User: The target is archaeal translation initiation factor 5A, possibly a single domain of it: MKQQVEVKELKEGKYVLADDEPCVIKSIQKSKPGKHGSAKARIEAIGIFDGQKRSIISSVSAKTYVPIVERKSAQVLSISSNIAQLMDMETYTTFELTIPEDYKDRVTEGKDITYIEAMGKMKIDLR

The starting design is a 67-residue minibinder: SFRSFRDYRYELFLLQKELAENGGRVDPRIAAGLRRLLRALQNSPDRNEPRTRRMIAHIERLLAQFQ

The predicted pose of the binder on its target:
Amino acid sequence: MKQQVEVKELKEGKYVLADDEPCVIKSIQKSKPGKHGSAKARIEAIGIFDGQKRSIISSVSAKTYVPIVERKSAQVLSISSNIAQLMDMETYTTFELTIPEDYKDRVTEGKDITYIEAMGKMKIDLR
Amino acid sequence: SFRSFRDYRYELFLLQKELAENGGRVDPRIAAGLRRLLRALQNSPDRNEPRTRRMIAHIERLLAQFQ
């Protein structure tokens, strides 16, 4: 799910879609290229799910999209290698997610974990 | 005796572990467990709570796969 906003509404630390990928905004630099031009924004962002750097240059009055980002809870049903089988705590549906190496010792069978979902993508996030 | 929602969720968790170990297939033993849990939820004082209704609906979807 996504929403349309104007570029001027974007702020560092918030989300944006870049090339249809949900991203966290790392910086926004605004400039006005002359007294007759509209203000421009240069947005630097990092993909939530792929970690890739992306840039957007656009008029501050232009439209863009932001993702709806949800933080959800799941219980760990089982673990095989670096993959956790999970049960969502609200819907009870089951699914598999890769356990990030940083969380390997913190994701154990029977525990509750947090995951992020945006634009049909999901990942474990224990922050 | 009265069971909490947390007890029902734990029972569903155990049944879904069994389901996963059975290759995602609902067999007669798993179906019997699901039906017992479903009956307990439907007879619970909390049966009309939104989270209980969602659990009931989910169990019904699992049981539909058995038929």

Where does the binder sit?

Model: Its first and third helices lie against the target's strands and adjoining loops. Helix 1 reaches target Gln75 to Leu77, Met89, Tyr92, Thr94, Glu109 and Gly110, while helix 3 meets target Glu90, Tyr92 and Thr93. All structures and binding effects here are computed, not measured. Each round is compared with the reference, the best design so far.

User: What does swapping binder Gln16 to Asn do?

Model: Predicted binding is greatly reduced. From helix 1, Gln16 hydrogen-bonds to the backbone of target Tyr92 and rests against Thr94. Asn keeps the amide but is one carbon shorter, so it may not reach that backbone. This is an inference, since the variant cannot be placed reliably.

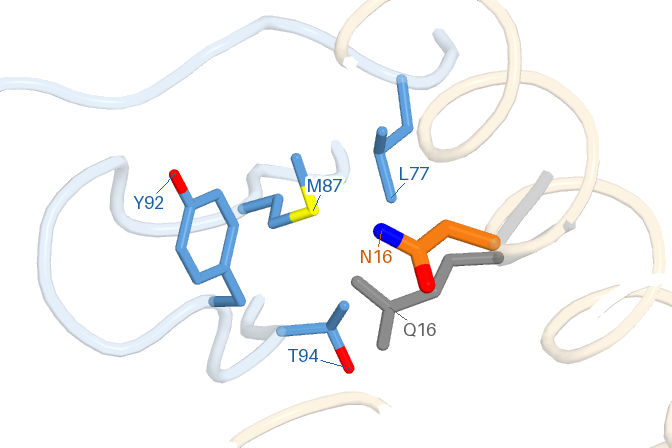
Gln16 to Asn, with the old side chain gray, the new one orange, and target Leu77, Met87, Tyr92 and Thr94 blue. Dashes in these pictures mark polar contacts in a single prediction; the text follows the consensus of the predictions, so the two can differ.

User: And Met55 to Tyr, in helix 3?

Model: This swap sharply reduces predicted binding. The flexible Met55 lies against the ring of target Tyr92. A rigid, bulkier aromatic may not fit that space, though there is no dependable pose to confirm it.

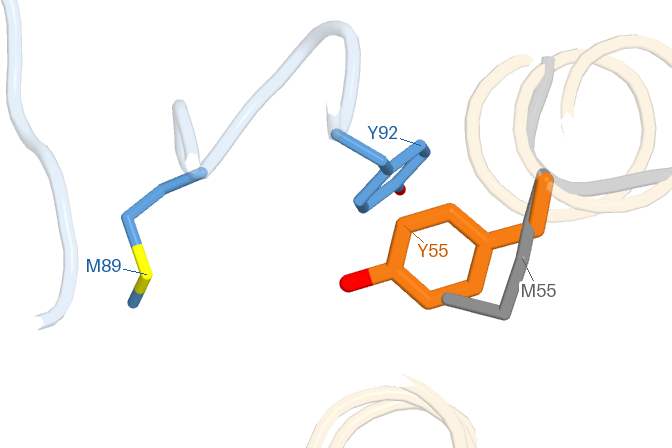
Met55 to Tyr, overlaid on the earlier pose beside target Met89 and Tyr92.

User: What about Arg9 to Gln together with Phe13 to Leu?

Model: Predicted binding is reduced. In helix 1, Arg9 touches target Met89, and Phe13 covers target Gln75, Val76, Leu77 and Gly110. Both replacements are smaller and may bury less surface, but the variant's placement is uncertain and neither swap can be blamed alone.

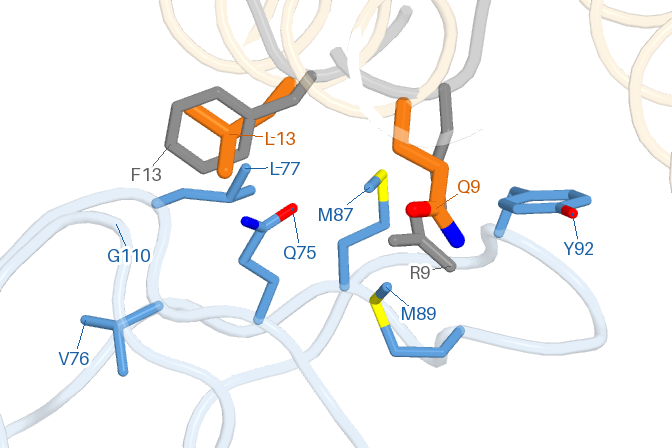
Arg9 to Gln and Phe13 to Leu, near target Gln75, Val76, Leu77, Met89 and Gly110.

User: How does Phe13 to Glu fare?

Model: It greatly reduces predicted binding, so the starting design remains the reference. No trustworthy pose emerges. Trading an aromatic ring for a carboxylate probably loses packing and puts a charge against the nonpolar side chain of target Leu77.

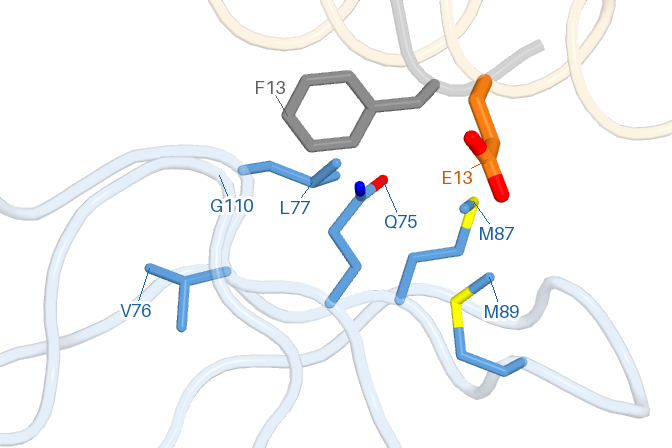
Phe13 to Glu, near target Gln75, Val76, Leu77 and Gly110.

User: What happens with Arg9 to Tyr and Ser44 to Ala?

Model: Predicted binding is improved, and both swaps enter the reference. Where Arg9 meets only target Met89, Tyr9 also lies against Gln75, Met87 and Tyr92 and hydrogen-bonds to the Met87 backbone. An aromatic ring plausibly suits these methionine and tyrosine neighbours.

Binder Arg6 gains a salt bridge to target Asp112, while binder Lys17 loses its bridge to target Glu109 and binder Phe13 leaves target Gln75. Binder position 44, in a loop, has no lasting contact either way, but this round does not separate the swaps.

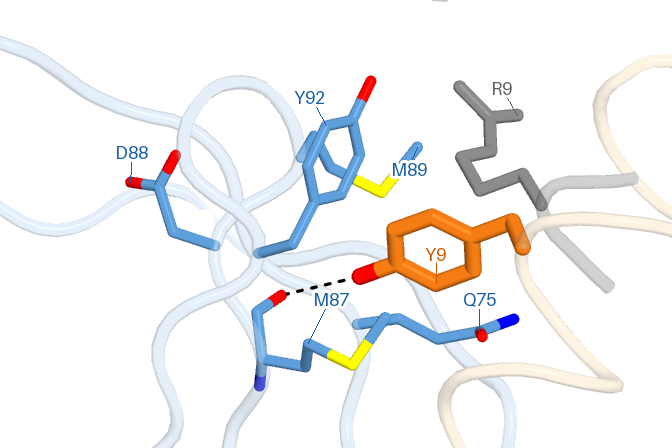
Arg9 to Tyr, among target Gln75, Met87, Asp88, Met89 and Tyr92.

User: And Tyr9 to Arg, with Ala44 left in place?

Model: Predicted binding is about unchanged, and the reference keeps Tyr9. Arg9 touches target Met89 and Tyr92 but not Gln75 or Met87. Elsewhere, binder Arg6 loses target Asp112 and binder Leu12 loses target Met87. In return, binder Phe13 meets target Gln75 and Val76, and the Lys17 salt bridge reappears. These shifts may offset one another, and the earlier gain cannot be assigned to Tyr9 alone.

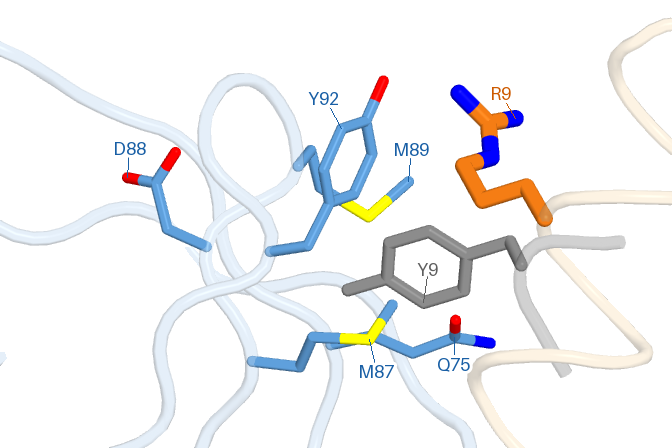
Tyr9 to Arg, among target Gln75, Met87, Asp88, Met89 and Tyr92.

User: What does Ala20 to Leu do, further along helix 1?

Model: It improves predicted binding, and Leu20 joins the reference. Ala20 makes no persistent contact, whereas the longer Leu reaches target Gln85, probably extending the buried surface. Binder Tyr9 also moves its hydrogen bond from the target's Met87 backbone to Gln75. Binder Phe13 settles onto target Gln75 and Val76, and the salt bridge from binder Arg6 disappears.

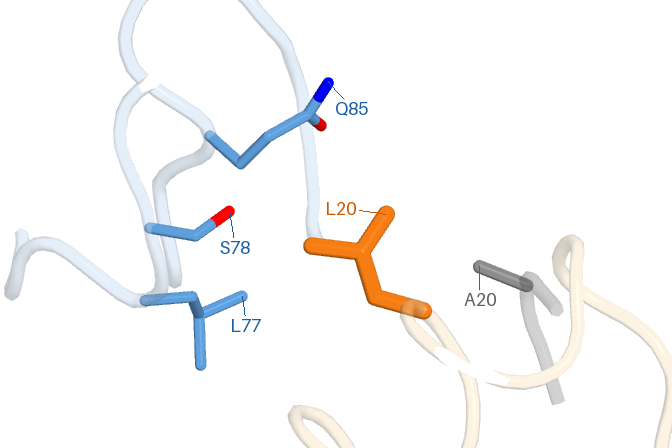
Ala20 to Leu, beside target Leu77, Ser78 and Gln85.

User: How about Phe5 to His with Tyr9 to Ala?

Model: Predicted binding is strongly reduced. Phe5, in helix 1, leans on target Tyr92, and His5 hydrogen-bonds to it instead. Ala9 only grazes target Gln75, Met87 and Met89, giving up the tyrosine's broad packing and its hydrogen bond. Leaving that patch uncovered is a likely cause, although His5 may contribute.

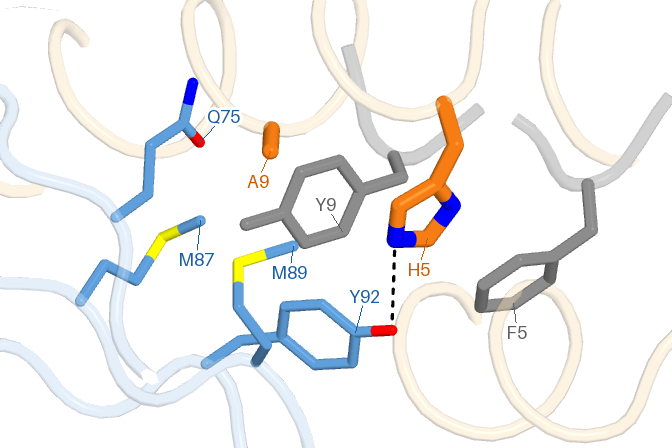
Phe5 to His and Tyr9 to Ala, near target Gln75, Met87, Met89 and Tyr92.

User: What comes of Asp7 to Glu and His58 to Val?

Model: The pair leaves predicted binding essentially unchanged and is not kept. Position 7 in helix 1 holds no regular contact. In helix 3, Val58 still touches target Tyr92 but lacks the histidine's hydrogen bond to that backbone and its contact with target Thr93, so those seem dispensable. Binder Gln16 and Arg54 pick up packing against target Met87 and Tyr92 respectively, as binder Leu12 and Phe5 lose it.

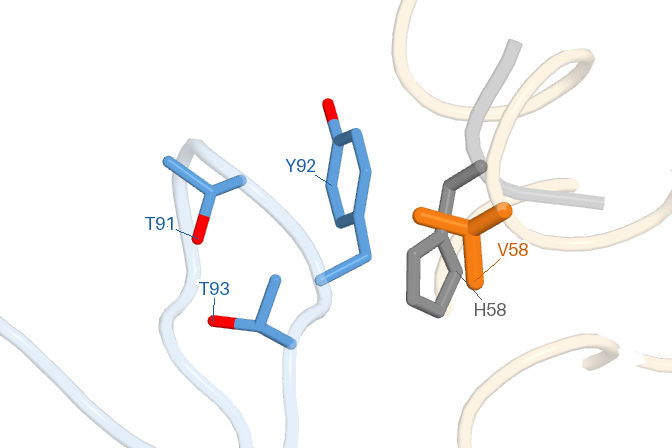
His58 to Val, beside target Thr91, Tyr92 and Thr93.

User: And Leu14 to Glu with Phe66 to Tyr?

Model: Predicted binding is improved, and both are carried into the reference. Neither position 14 in helix 1 nor position 66 in the tail engages the target consistently, before or after, and binder Lys17 loses its hydrogen bond to the backbone of target Leu77. The contacts do not explain the gain. More polar side chains may suit these spots, but that is a guess.

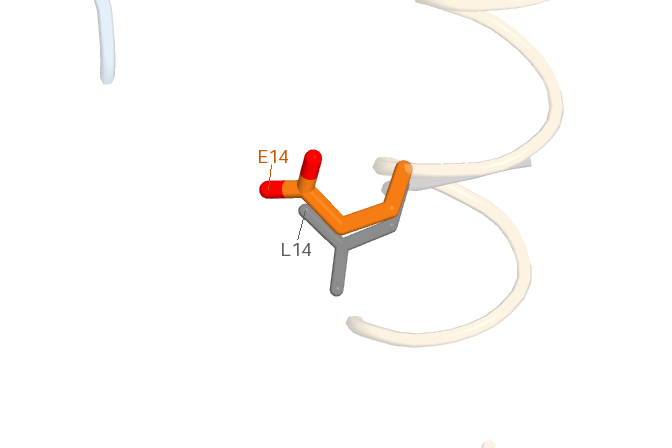
Leu14 to Glu, with no target residue close enough to draw.

User: What about Leu12 to His and Arg51 to Leu?

Model: Together they greatly reduce predicted binding. Leu12 in helix 1 nestles against target Met87 and Tyr92, and Arg51 in helix 3 hydrogen-bonds to that tyrosine through its own backbone. Leu could offer the same backbone bond, which makes polar His in a nonpolar spot the likelier culprit. With paired swaps and no reliable pose, the cause stays open.

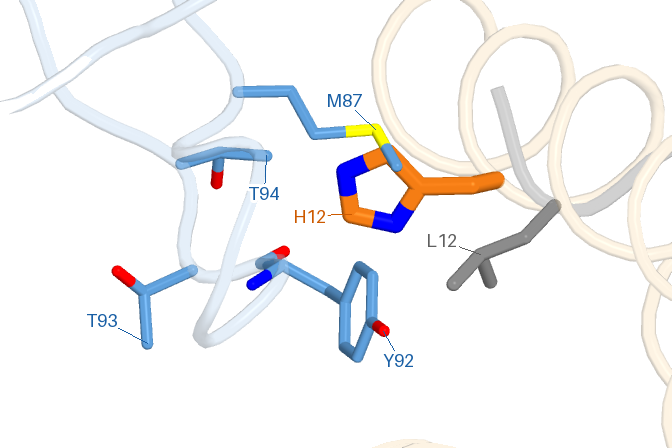
Leu12 to His, overlaid on the earlier pose near target Met87, Tyr92, Thr93 and Thr94.

User: How do Phe2 to Pro and Arg6 to Lys fare?

Model: Predicted binding stays level, and the reference stands. Neither position 2, in the opening loop, nor position 6, in helix 1, keeps a target contact in either design. Lys also preserves the positive charge.

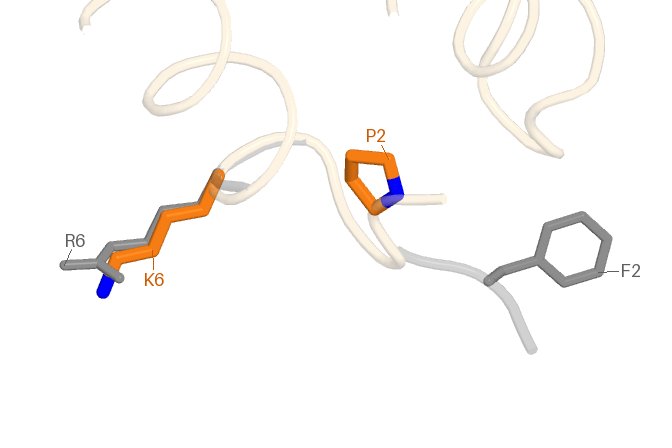
Phe2 to Pro and Arg6 to Lys, with the old binder overlaid on the new pose.

User: And Leu41 to Met?

Model: There is no appreciable change in predicted binding, so Leu41 stays. One hydrophobic residue replaces another in helix 2, and neither has a stable target contact.

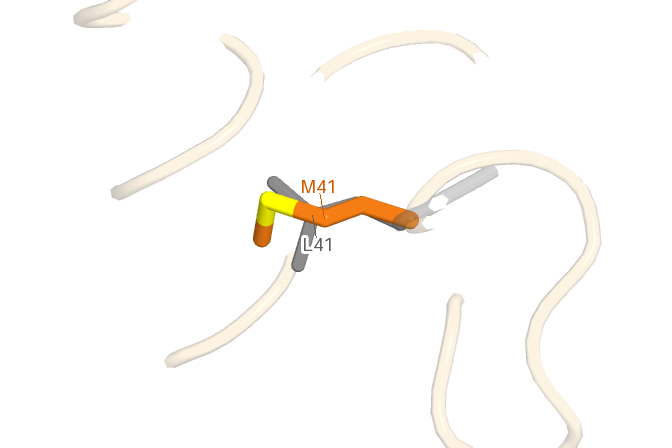
Leu41 to Met, with no target residue in drawing range.

User: What do Leu20 to Ile and Arg61 to Lys do?

Model: They leave predicted binding much the same, and neither is adopted. Ile20 keeps the contact with target Gln85 and adds Leu77, suggesting that either branched hydrophobic residue serves here. Position 61 in helix 3 makes no sustained contact as Arg or Lys.

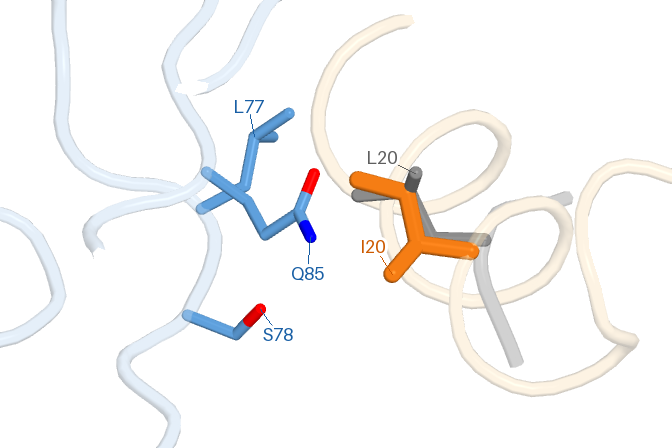
Leu20 to Ile, beside target Leu77, Ser78 and Gln85.

User: How about Arg29 to Ala with His58 to Ala?

Model: Predicted binding is roughly unchanged, and the reference holds. Position 29 in helix 2 has no lasting contact. Ala58 still touches target Tyr92 while losing the backbone hydrogen bond and target Thr93, which again suggests His is optional. Binder Gln16 gains packing against target Leu77 and Met87, perhaps compensating as binder Phe5 slips off target Tyr92 and binder Leu12 off target Met87.

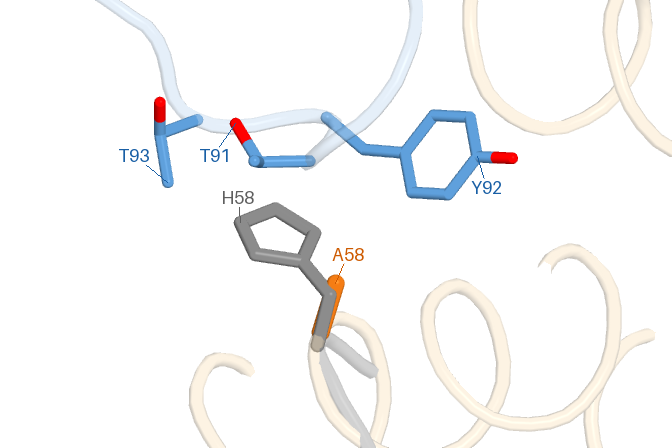
His58 to Ala, beside target Thr91, Tyr92 and Thr93.

User: What happens with Pro50 to Gly and Arg61 to Glu?

Model: Predicted binding is about the same, so neither is kept. Gly allows more backbone freedom and Glu reverses a charge, but these helix 3 positions make no consistent target contact before or after.

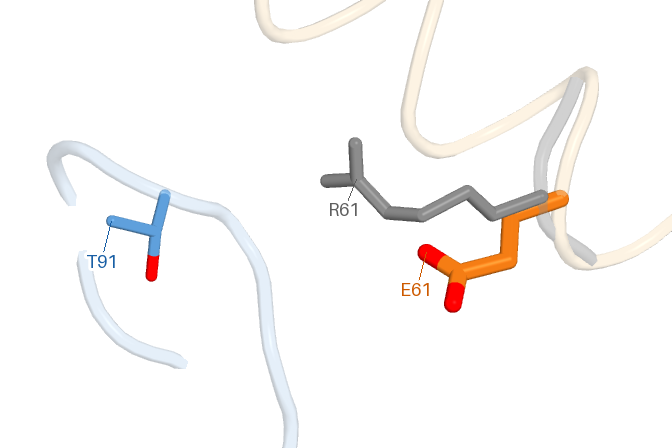
Arg61 to Glu, near target Thr91.

User: And Phe2 to Pro with Ile56 to Arg?

Model: This round leaves predicted binding effectively unchanged, and the reference stays. Neither position holds on to the target in either design. Position 56 in helix 3 presumably tolerates a charge because it points away from the interface.

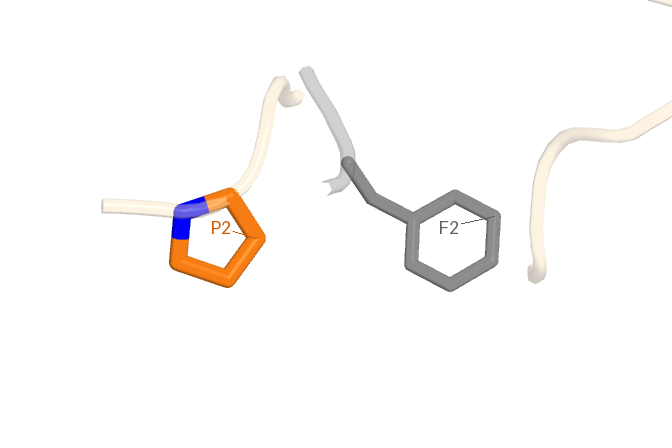
Phe2 to Pro, with no target residue near enough to show.

User: Which design comes out best overall?

Model: The one carrying Arg9 to Tyr, Leu14 to Glu, Ala20 to Leu, Ser44 to Ala and Phe66 to Tyr. Its predicted binding is greatly improved over the start, and its interface is modelled with confidence.

Its sequence is: SFRSFRDYYYELFELQKELLENGGRVDPRIAAGLRRLLRALQNAPDRNEPRTRRMIAHIERLLAQYQ

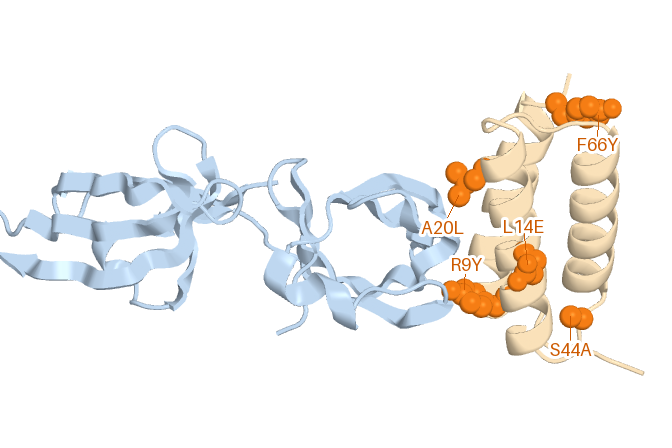
The final complex, with the target pale blue, the binder pale orange and side chains that differ from the start as orange spheres.

User: What does this target want from a binder?

Model: The predictions favor nonpolar cover around target Tyr92 and Met87, supplied by binder Phe5, Tyr9, Leu12, Phe13 and Met55, with the Phe13 ring also spanning target Gln75 to Leu77. They favor a large side chain at binder position 9, where Tyr and Arg perform similarly, and Leu or Ile at position 20 to reach target Gln85.

Among polar contacts, binder Gln16 has the clearest support, apparently for its reach to the target's Tyr92 backbone. Binder Lys17 and Arg54 pair with target Glu109 and Glu90, and binder Tyr10 hydrogen-bonds to target Gln75, but no swap tests these three. Binder position 58 accepts smaller residues.

The predictions argue against shortening Gln16, putting an acid at position 13 or placing a bulky ring at position 55. Less certainly, because the swaps come in pairs, they also disfavor a tiny residue at position 9 and a polar one at position 12.